User: The target is an HNH domain-containing protein from a Caulobacteraceae bacterium.

Target sequence: MSNKQRIVKALREQVWLTWMGKVYEAKCQTRWCKNIISVTNFQCGHNIPESKGGATTLGNLVPICNSCNASMSNTYTFDQWNKLHAPQDFRCCTLQ

Starting minibinder: SVADFARAVRPRLWQIVNDWRRQNGLQPQPRPQNEDEEYDEYDRAAQDPRVRAAFERLFREVAQ

Folding the sequences together gives this model.
């Protein structure tokens, strides 16, 4: 059994192409993160966490790296996560 | 469209993976029906930088 949450591959592709465009690799969508992700290796982060009723739809999914997805967990919306370091000159954290 | 782009790219991604298999002494495989399995194979092969470069070139070609 896959350890990843199952998301229809068409939706995953739509998420990537909508946010990143027709490219194979791009930077994680977290503004302060420098990790590179790819169309075949990225996480669909929920803005509103699934555990809090967030829908698994294009409007609630953001392509981010595994570290950001794991660290954001159910604690932050993506909007909160993305703004956590907005006023600071912060380097990307690749931990956890 | 997004679906048209993805449909154009995916079979050629699989061809790149099979070329990589042959370079490593492995047999080419038919593309899996299960898309999760298919994407797992792309991710595994893409650990080789030459495969990533080939995928990137393909995306640029099809995007034109």
């Amino acid at each position: 059994m896959s350890n990843k949450q199952r998301i229809v591959k068409a939706l995953r592709e739509q998420v990537w192409l909508t946010w990143m465009g027709k490219v194979y690799e791009a930077k994680c969508q977290t503004r302060w993160c420098k990790n590179i992700i790819s169309v075949t290796n990225f996480q669909c982060g929920h803005n509103i966490p699934e555990s809090k009723g967030g829908a698994t739809t294009l409007g609630n999914l953001v392509p981010i790296c595994n570290s950001c997805n794991a660290s954001m967990s159910n604690t932050y919306t993506f909007d909160q996560w993305n703004k956590l370091h907005a006023p600071q000159d912060f380097r990307c954290c690749t931990l956890q | 469209s997004v679906a048209d782009f993805a449909r154009a790219v995916r079979p050629r991604l699989w061809q790149i993976v099979n070329d990589w298999r042959r370079q490593n002494g492995l047999q080419p495989q038919p593309r899996p029906q299960n898309e999760d399995e298919e994407y797992d194979e792309y991710d595994r092969a893409a650990q080789d930088p030459r495969v990533r470069a080939a995928f990137e070139r393909l995306f640029r070609e099809v995007a034109q």

Expert: Every structure and outcome here is predicted, and none is measured.

User: Is the D43→H mutant predicted to be a better binder than the start?

Expert: No, it is predicted to be comparable. In binder helix 2, D43 hydrogen-bonds to the target's N41. The mutant cannot be placed reliably on the target, so contacts offer no explanation. The start remains the template, the best design so far.

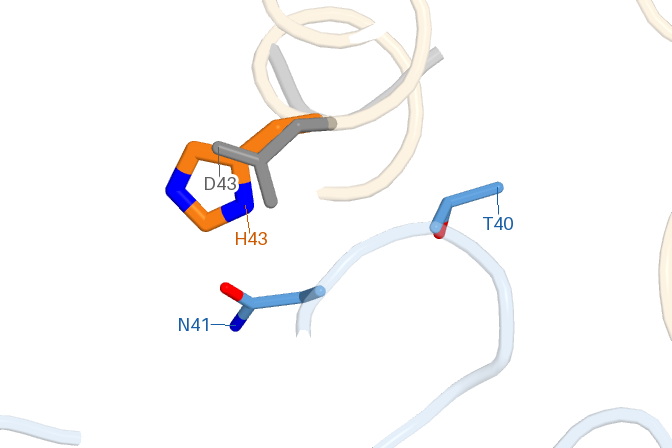
D43→H near target T40 and N41, with the old side chain gray, the new one orange and target residues blue. Here and below, any dashes link polar atoms that lie close in one sampled model; only those that persist from model to model count as bonds in the text.

User: Is E35→D expected to keep, gain or lose binding?

Expert: It is likely to keep it. In helix 2, E35 rests against the target's K9. The shorter aspartate keeps that contact and adds a salt bridge to it, without evident benefit, so the template retains E35.

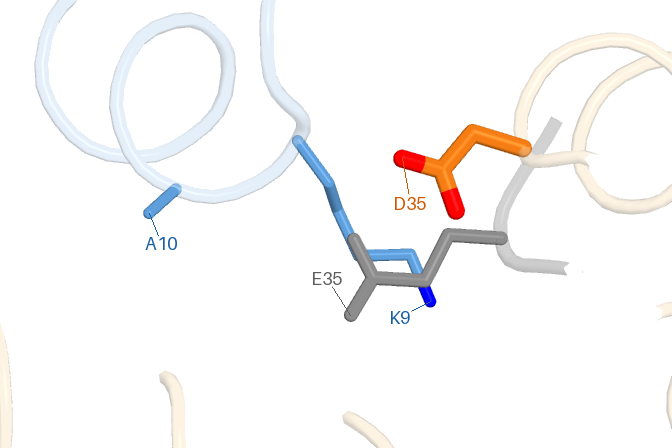
E35→D beside target K9 and A10.

User: Rate R10→L as positive, negative or null for affinity.

Expert: Null, most likely. In helix 1, R10 forms a salt bridge with the target's E13, which leucine only grazes. The binder's R52 meanwhile gains contact with target E25, which may offset the loss. R10 stays.

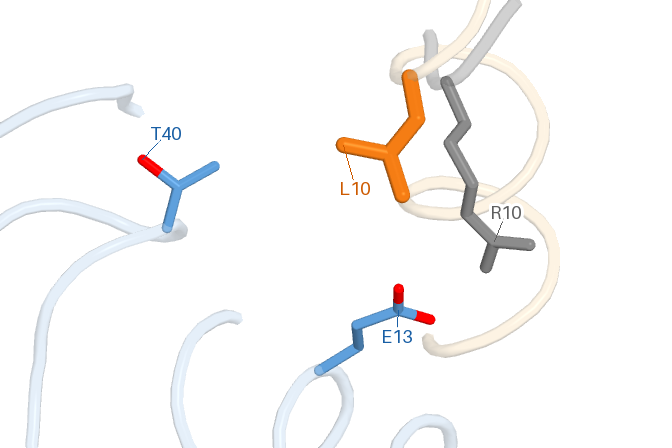
R10→L with target E13 and T40.

User: Would V2→S likely compromise the binder's hold?

Expert: Unlikely; the predicted hold stays the same. Early in helix 1, V2 lies against target Q14 and L17, while the smaller, polar serine keeps only L17. The Q14 contact seems to matter little, and the template is unchanged.

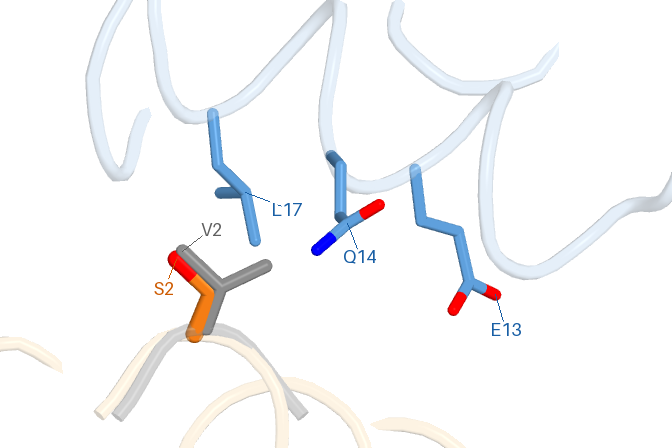
V2→S with target E13, Q14 and L17.

User: Is the E56→R mutant predicted to bind better?

Expert: Yes, it is predicted better. In helix 3, E56 puts a negative charge close to the target's E25. Arginine forms a salt bridge there and also leans on target Y24. Turning repulsion into attraction plausibly explains the gain, and this mutant becomes the template.

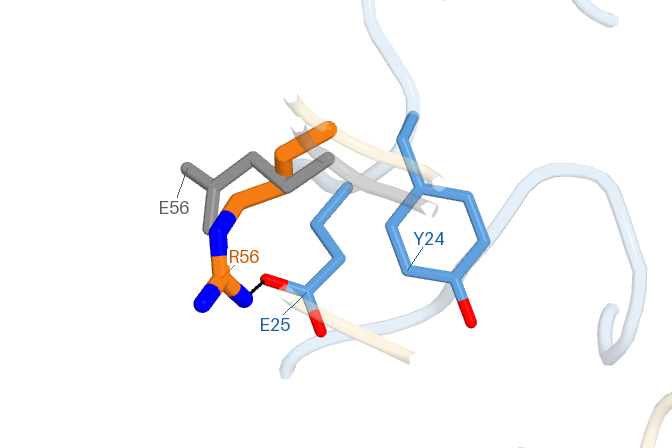
E56→R beside target Y24 and E25.

User: Should I expect F59→Y to keep, gain or lose binding?

Expert: Expect it to keep binding. Either ring at this helix 3 position sits against target V23, Y24 and V39, and the added hydroxyl appears to contribute little. The template keeps F59.

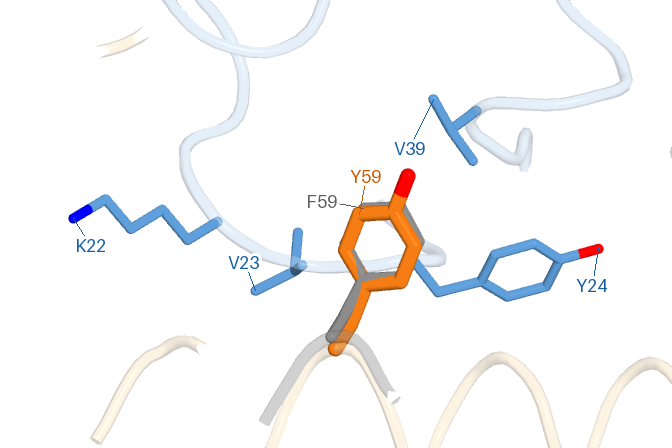
F59→Y among target K22, V23, Y24 and V39.

User: How does L13→M rate for affinity?

Expert: Positive, by prediction. In helix 1, L13 has no consistent target contact, and methionine just brushes target T40. The binder's Y39 also gains a hydrogen bond to target E13 relative to the template, while losing contact with target R12. The benefit may be indirect, as these contacts do not clearly explain it. M13 is carried forward.

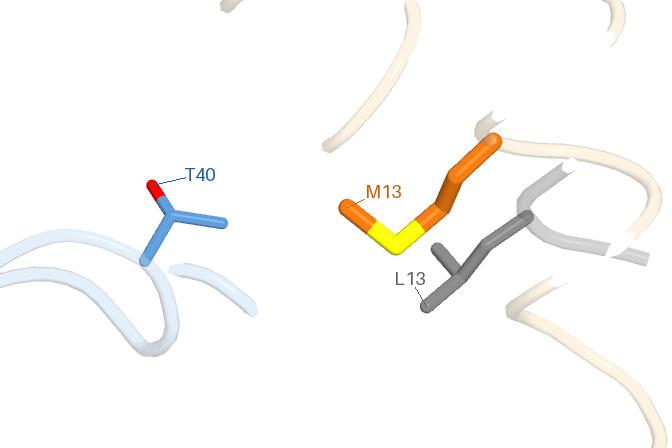
L13→M near target T40.

User: Would A6→M likely weaken the hold on the target?

Expert: Unlikely; the hold is predicted to tighten greatly. In the template, A6 of helix 1 scarcely reaches target E13 and L17, whereas methionine settles against both. Its long, flexible, nonpolar side chain probably fills space that alanine leaves empty.

Other contacts appear too: binder V2 meets target E13, binder M13 meets target Y24, and binder R52 forms a salt bridge with target E25. This mutant is the new template.

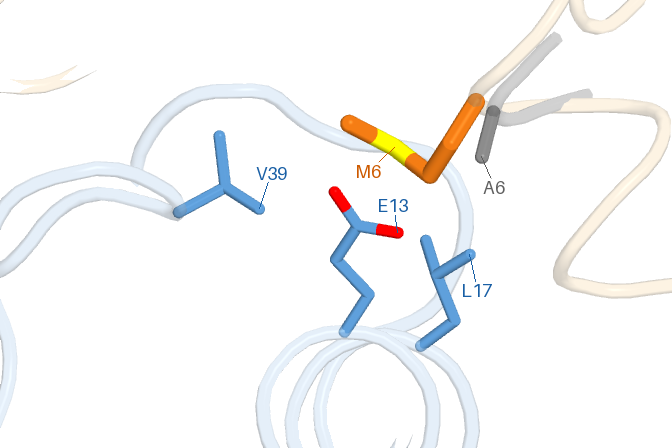
A6→M with target E13, L17 and V39.

User: Is the F59→L mutant predicted to be the better binder?

Expert: No, it is predicted worse. Leucine keeps target V23 and Y24 but loses V39, and the binder's M13 parts from Y24. Since tyrosine is tolerated here, the site seems to need the reach of an aromatic ring as well as hydrophobicity. F59 stays.

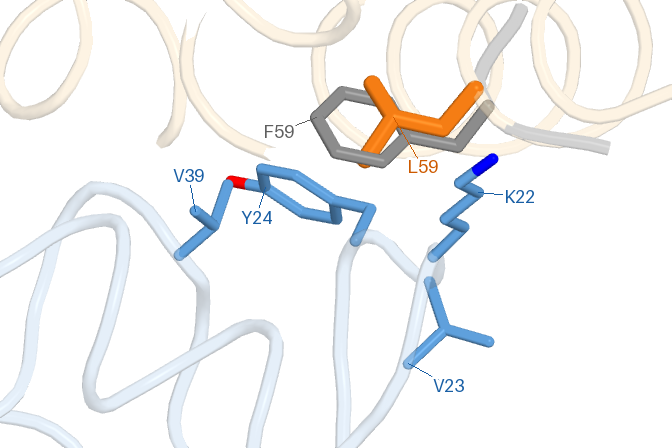
F59→L among target K22, V23, Y24 and V39.

User: Is F5→Y expected to keep, gain or lose binding?

Expert: It is expected to keep it. Both rings lie against target L17 and K22 from helix 1, and the hydroxyl finds no new partner. The template retains F5.

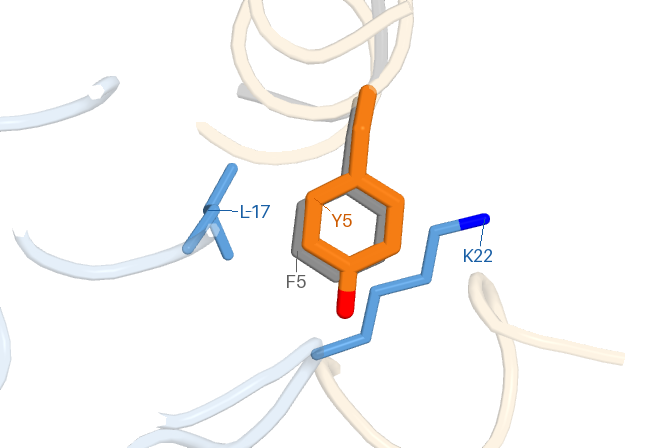
F5→Y beside target L17 and K22.

User: Rate Y42→N, R52→K and A63→E together for affinity.

Expert: Strongly negative, as predicted. In helix 2, asparagine nearly loses the contact that Y42 makes with target T40. In helix 3, lysine preserves the salt bridge from R52 to target E25 but rests against E25 instead of Y24. E63 touches target K22 as alanine does, and binder Y39 gains packing against target E13.

Reduced packing at T40 and Y24 could be the cause, but no single mutation can be blamed. None is kept.

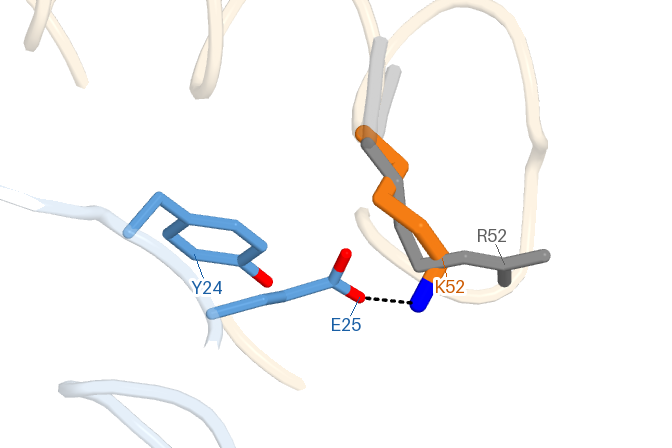
R52→K with target Y24 and E25.

User: Would combining R12→L, Y39→W and F55→Y compromise the hold?

Expert: Unlikely; the modelled hold tightens. In helix 2, Y39 contacts target K9 and T40 and hydrogen-bonds to E13. Tryptophan gives up that bond but spreads across target K9, E13, V39 and T40. Binder position 12, in helix 1, has no stable target contact either way, and position 55, in helix 3, keeps its contact with target Y24.

The gain comes despite lost contacts from binder M13 to target Y24 and binder Y42 to target T40, and the loss of binder R52's salt bridge to target E25. The broader ring may help, though its effect is not isolated. All three mutations enter the template.

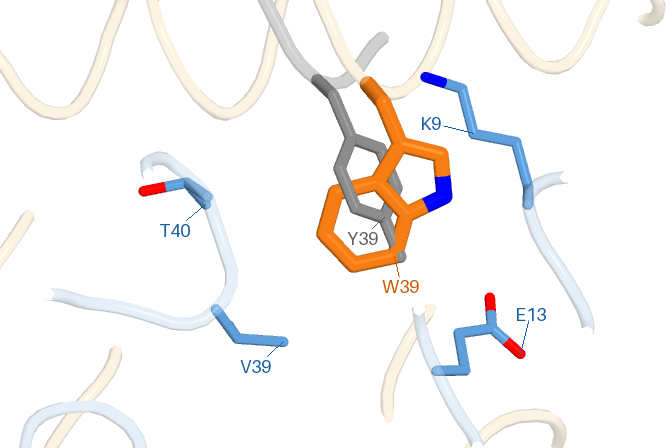
Y39→W with target K9, E13, V39 and T40.

User: Is D36→L predicted to improve binding?

Expert: No, it is predicted worse. In this template, D36 of helix 2 forms a salt bridge with the target's K9. Leucine touches target Q5 and K9, but that packing apparently cannot replace the charge pairing. D36 stays.

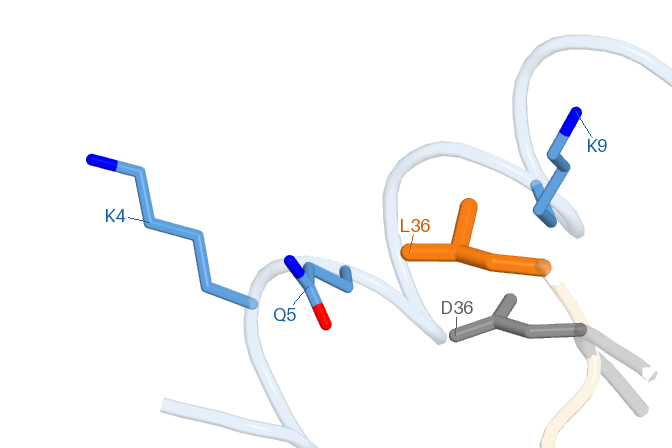
D36→L near target K4, Q5 and K9.

User: Is a mutant with M6→I, D43→P and A63→V expected to keep, gain or lose binding?

Expert: It is expected to lose a great deal. In the template, M6 contacts target E13 and L17, D43 contacts target T40, and A63 contacts target K22. The mutant's placement is too uncertain to describe new contacts. Proline may disrupt helix 2, and the beta-branched isoleucine and valine suit helices less well than the residues they replace, but the effects cannot be separated. The template stands.

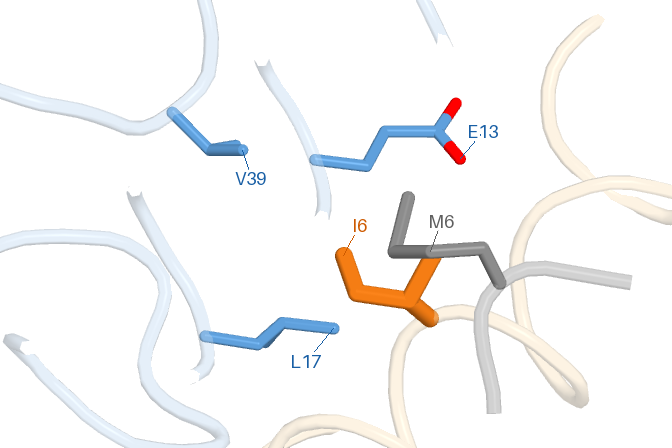
M6→I near target E13, L17 and V39, with the mutant laid onto the template's pose.

User: Is R52→F positive, negative or null for affinity?

Expert: Negative, the predictions suggest. R52 lies against target Y24. Phenylalanine touches both Y24 and E25, but the binder's R56 loses its own contact with Y24. The ring may displace that neighbor, and it removes a positive charge near the acidic E25. R52 is retained.

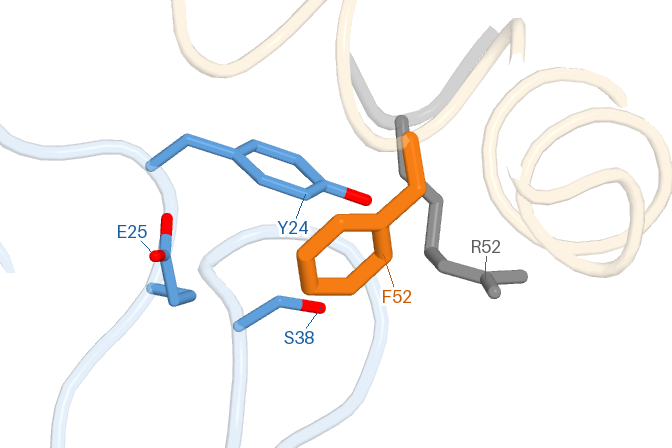
R52→F with target Y24, E25 and S38.

User: Would D40→A likely loosen the hold?

Expert: Unlikely; the computed hold is about the same. Neither residue at this helix 2 position makes lasting contact with the target, which fits the neutral result. The template keeps D40.

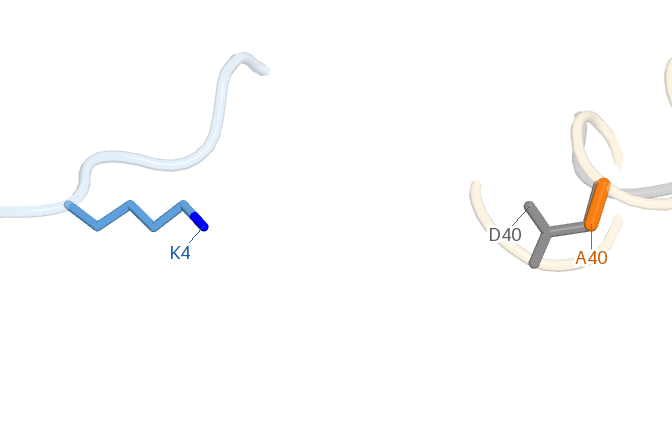
D40→A with target K4.

User: On the current template, is E35→D predicted to be better?

Expert: No, it is again predicted comparable. Either acid touches target K9. The binder's D36 trades its salt bridge with K9 for simple packing, while binder W39 gains a hydrogen bond to target E13. These shifts may balance, and E35 stays.

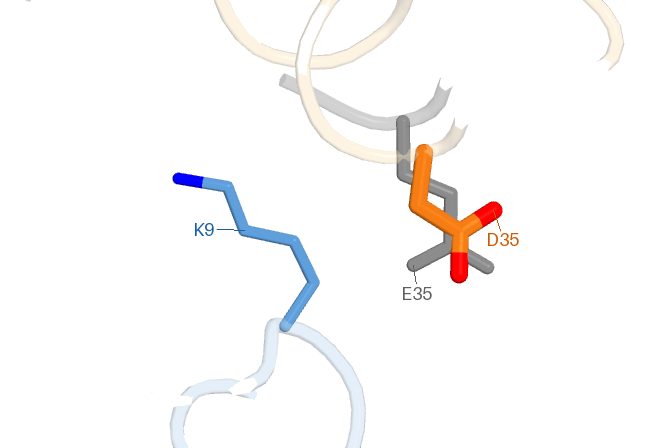
E35→D beside target K9.

User: And is D43→H expected to keep, gain or lose binding on this template?

Expert: It is expected to keep it. D43 rests against target T40, whereas histidine hydrogen-bonds to the T40 backbone and touches target N41. One set of contacts seems about as useful as the other, so D43 remains.

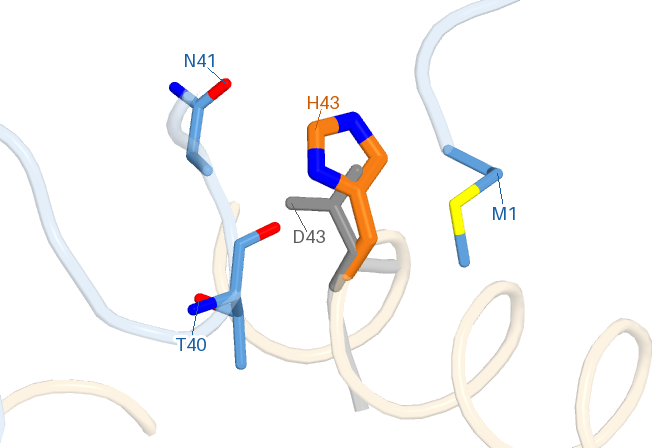
D43→H near target M1, T40 and N41.

User: Rate A46→Q for affinity.

Expert: Strongly negative, by prediction. In helix 2, A46 only skims target Y24 and T40. Glutamine hydrogen-bonds to target Y24, S38 and T40, while binder Y42 gains contact with T40 and binder D43 loses it. The new bonds do not explain the drop; perhaps the larger side chain crowds the interface, or burying its amide costs more than the bonds repay. A46 stays.

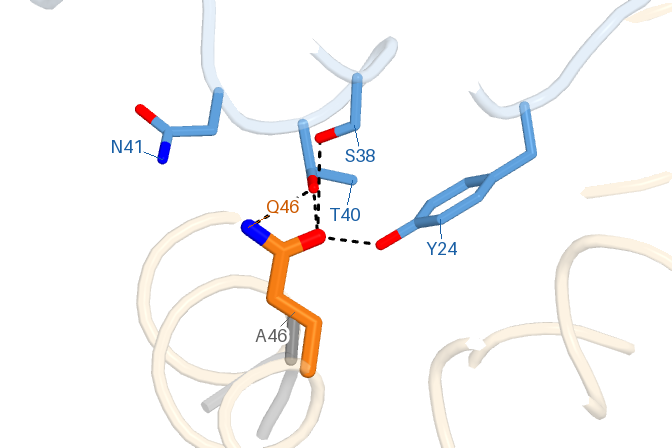
A46→Q among target Y24, S38, T40 and N41.

User: Which design is best overall?

Expert: The template carrying A6→M, R12→L, L13→M, Y39→W, F55→Y and E56→R. It is predicted to bind far better than the start, with a confidently modelled interface.

Its sequence: SVADFMRAVRPLMWQIVNDWRRQNGLQPQPRPQNEDEEWDEYDRAAQDPRVRAAYRRLFREVAQ

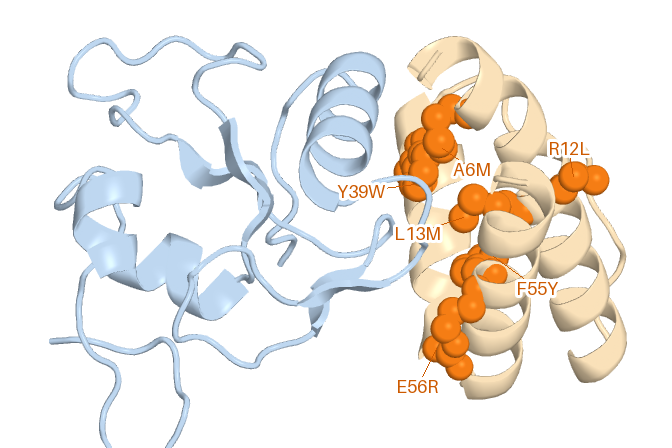
The whole final complex, with the target pale blue, the binder pale orange and side chains that differ from the start as orange spheres.

User: What does this target want from a binder?

Expert: The predictions favor a long nonpolar side chain, methionine, at binder position 6 against target E13 and L17, and an aromatic ring at 59 across target V23, Y24 and V39. Methionine also helps at binder position 13. Rings at 5, 39 and 55 extend the packing, although W39 and Y55 are supported only as part of a combination. Charges should complement the target, with arginine at 56 for its E25, aspartate at 36 for its K9, and arginine retained at 52 beside its Y24.

They disfavor an acid at binder position 56, leucine at 36 or 59, phenylalanine at 52 and especially glutamine in place of the small A46. Proline within helix 2 is suspect, though untested alone. Binder positions 2, 10, 35 and 40 tolerate the substitutions tried, and an added hydrogen bond or salt bridge does not by itself ensure better predicted binding.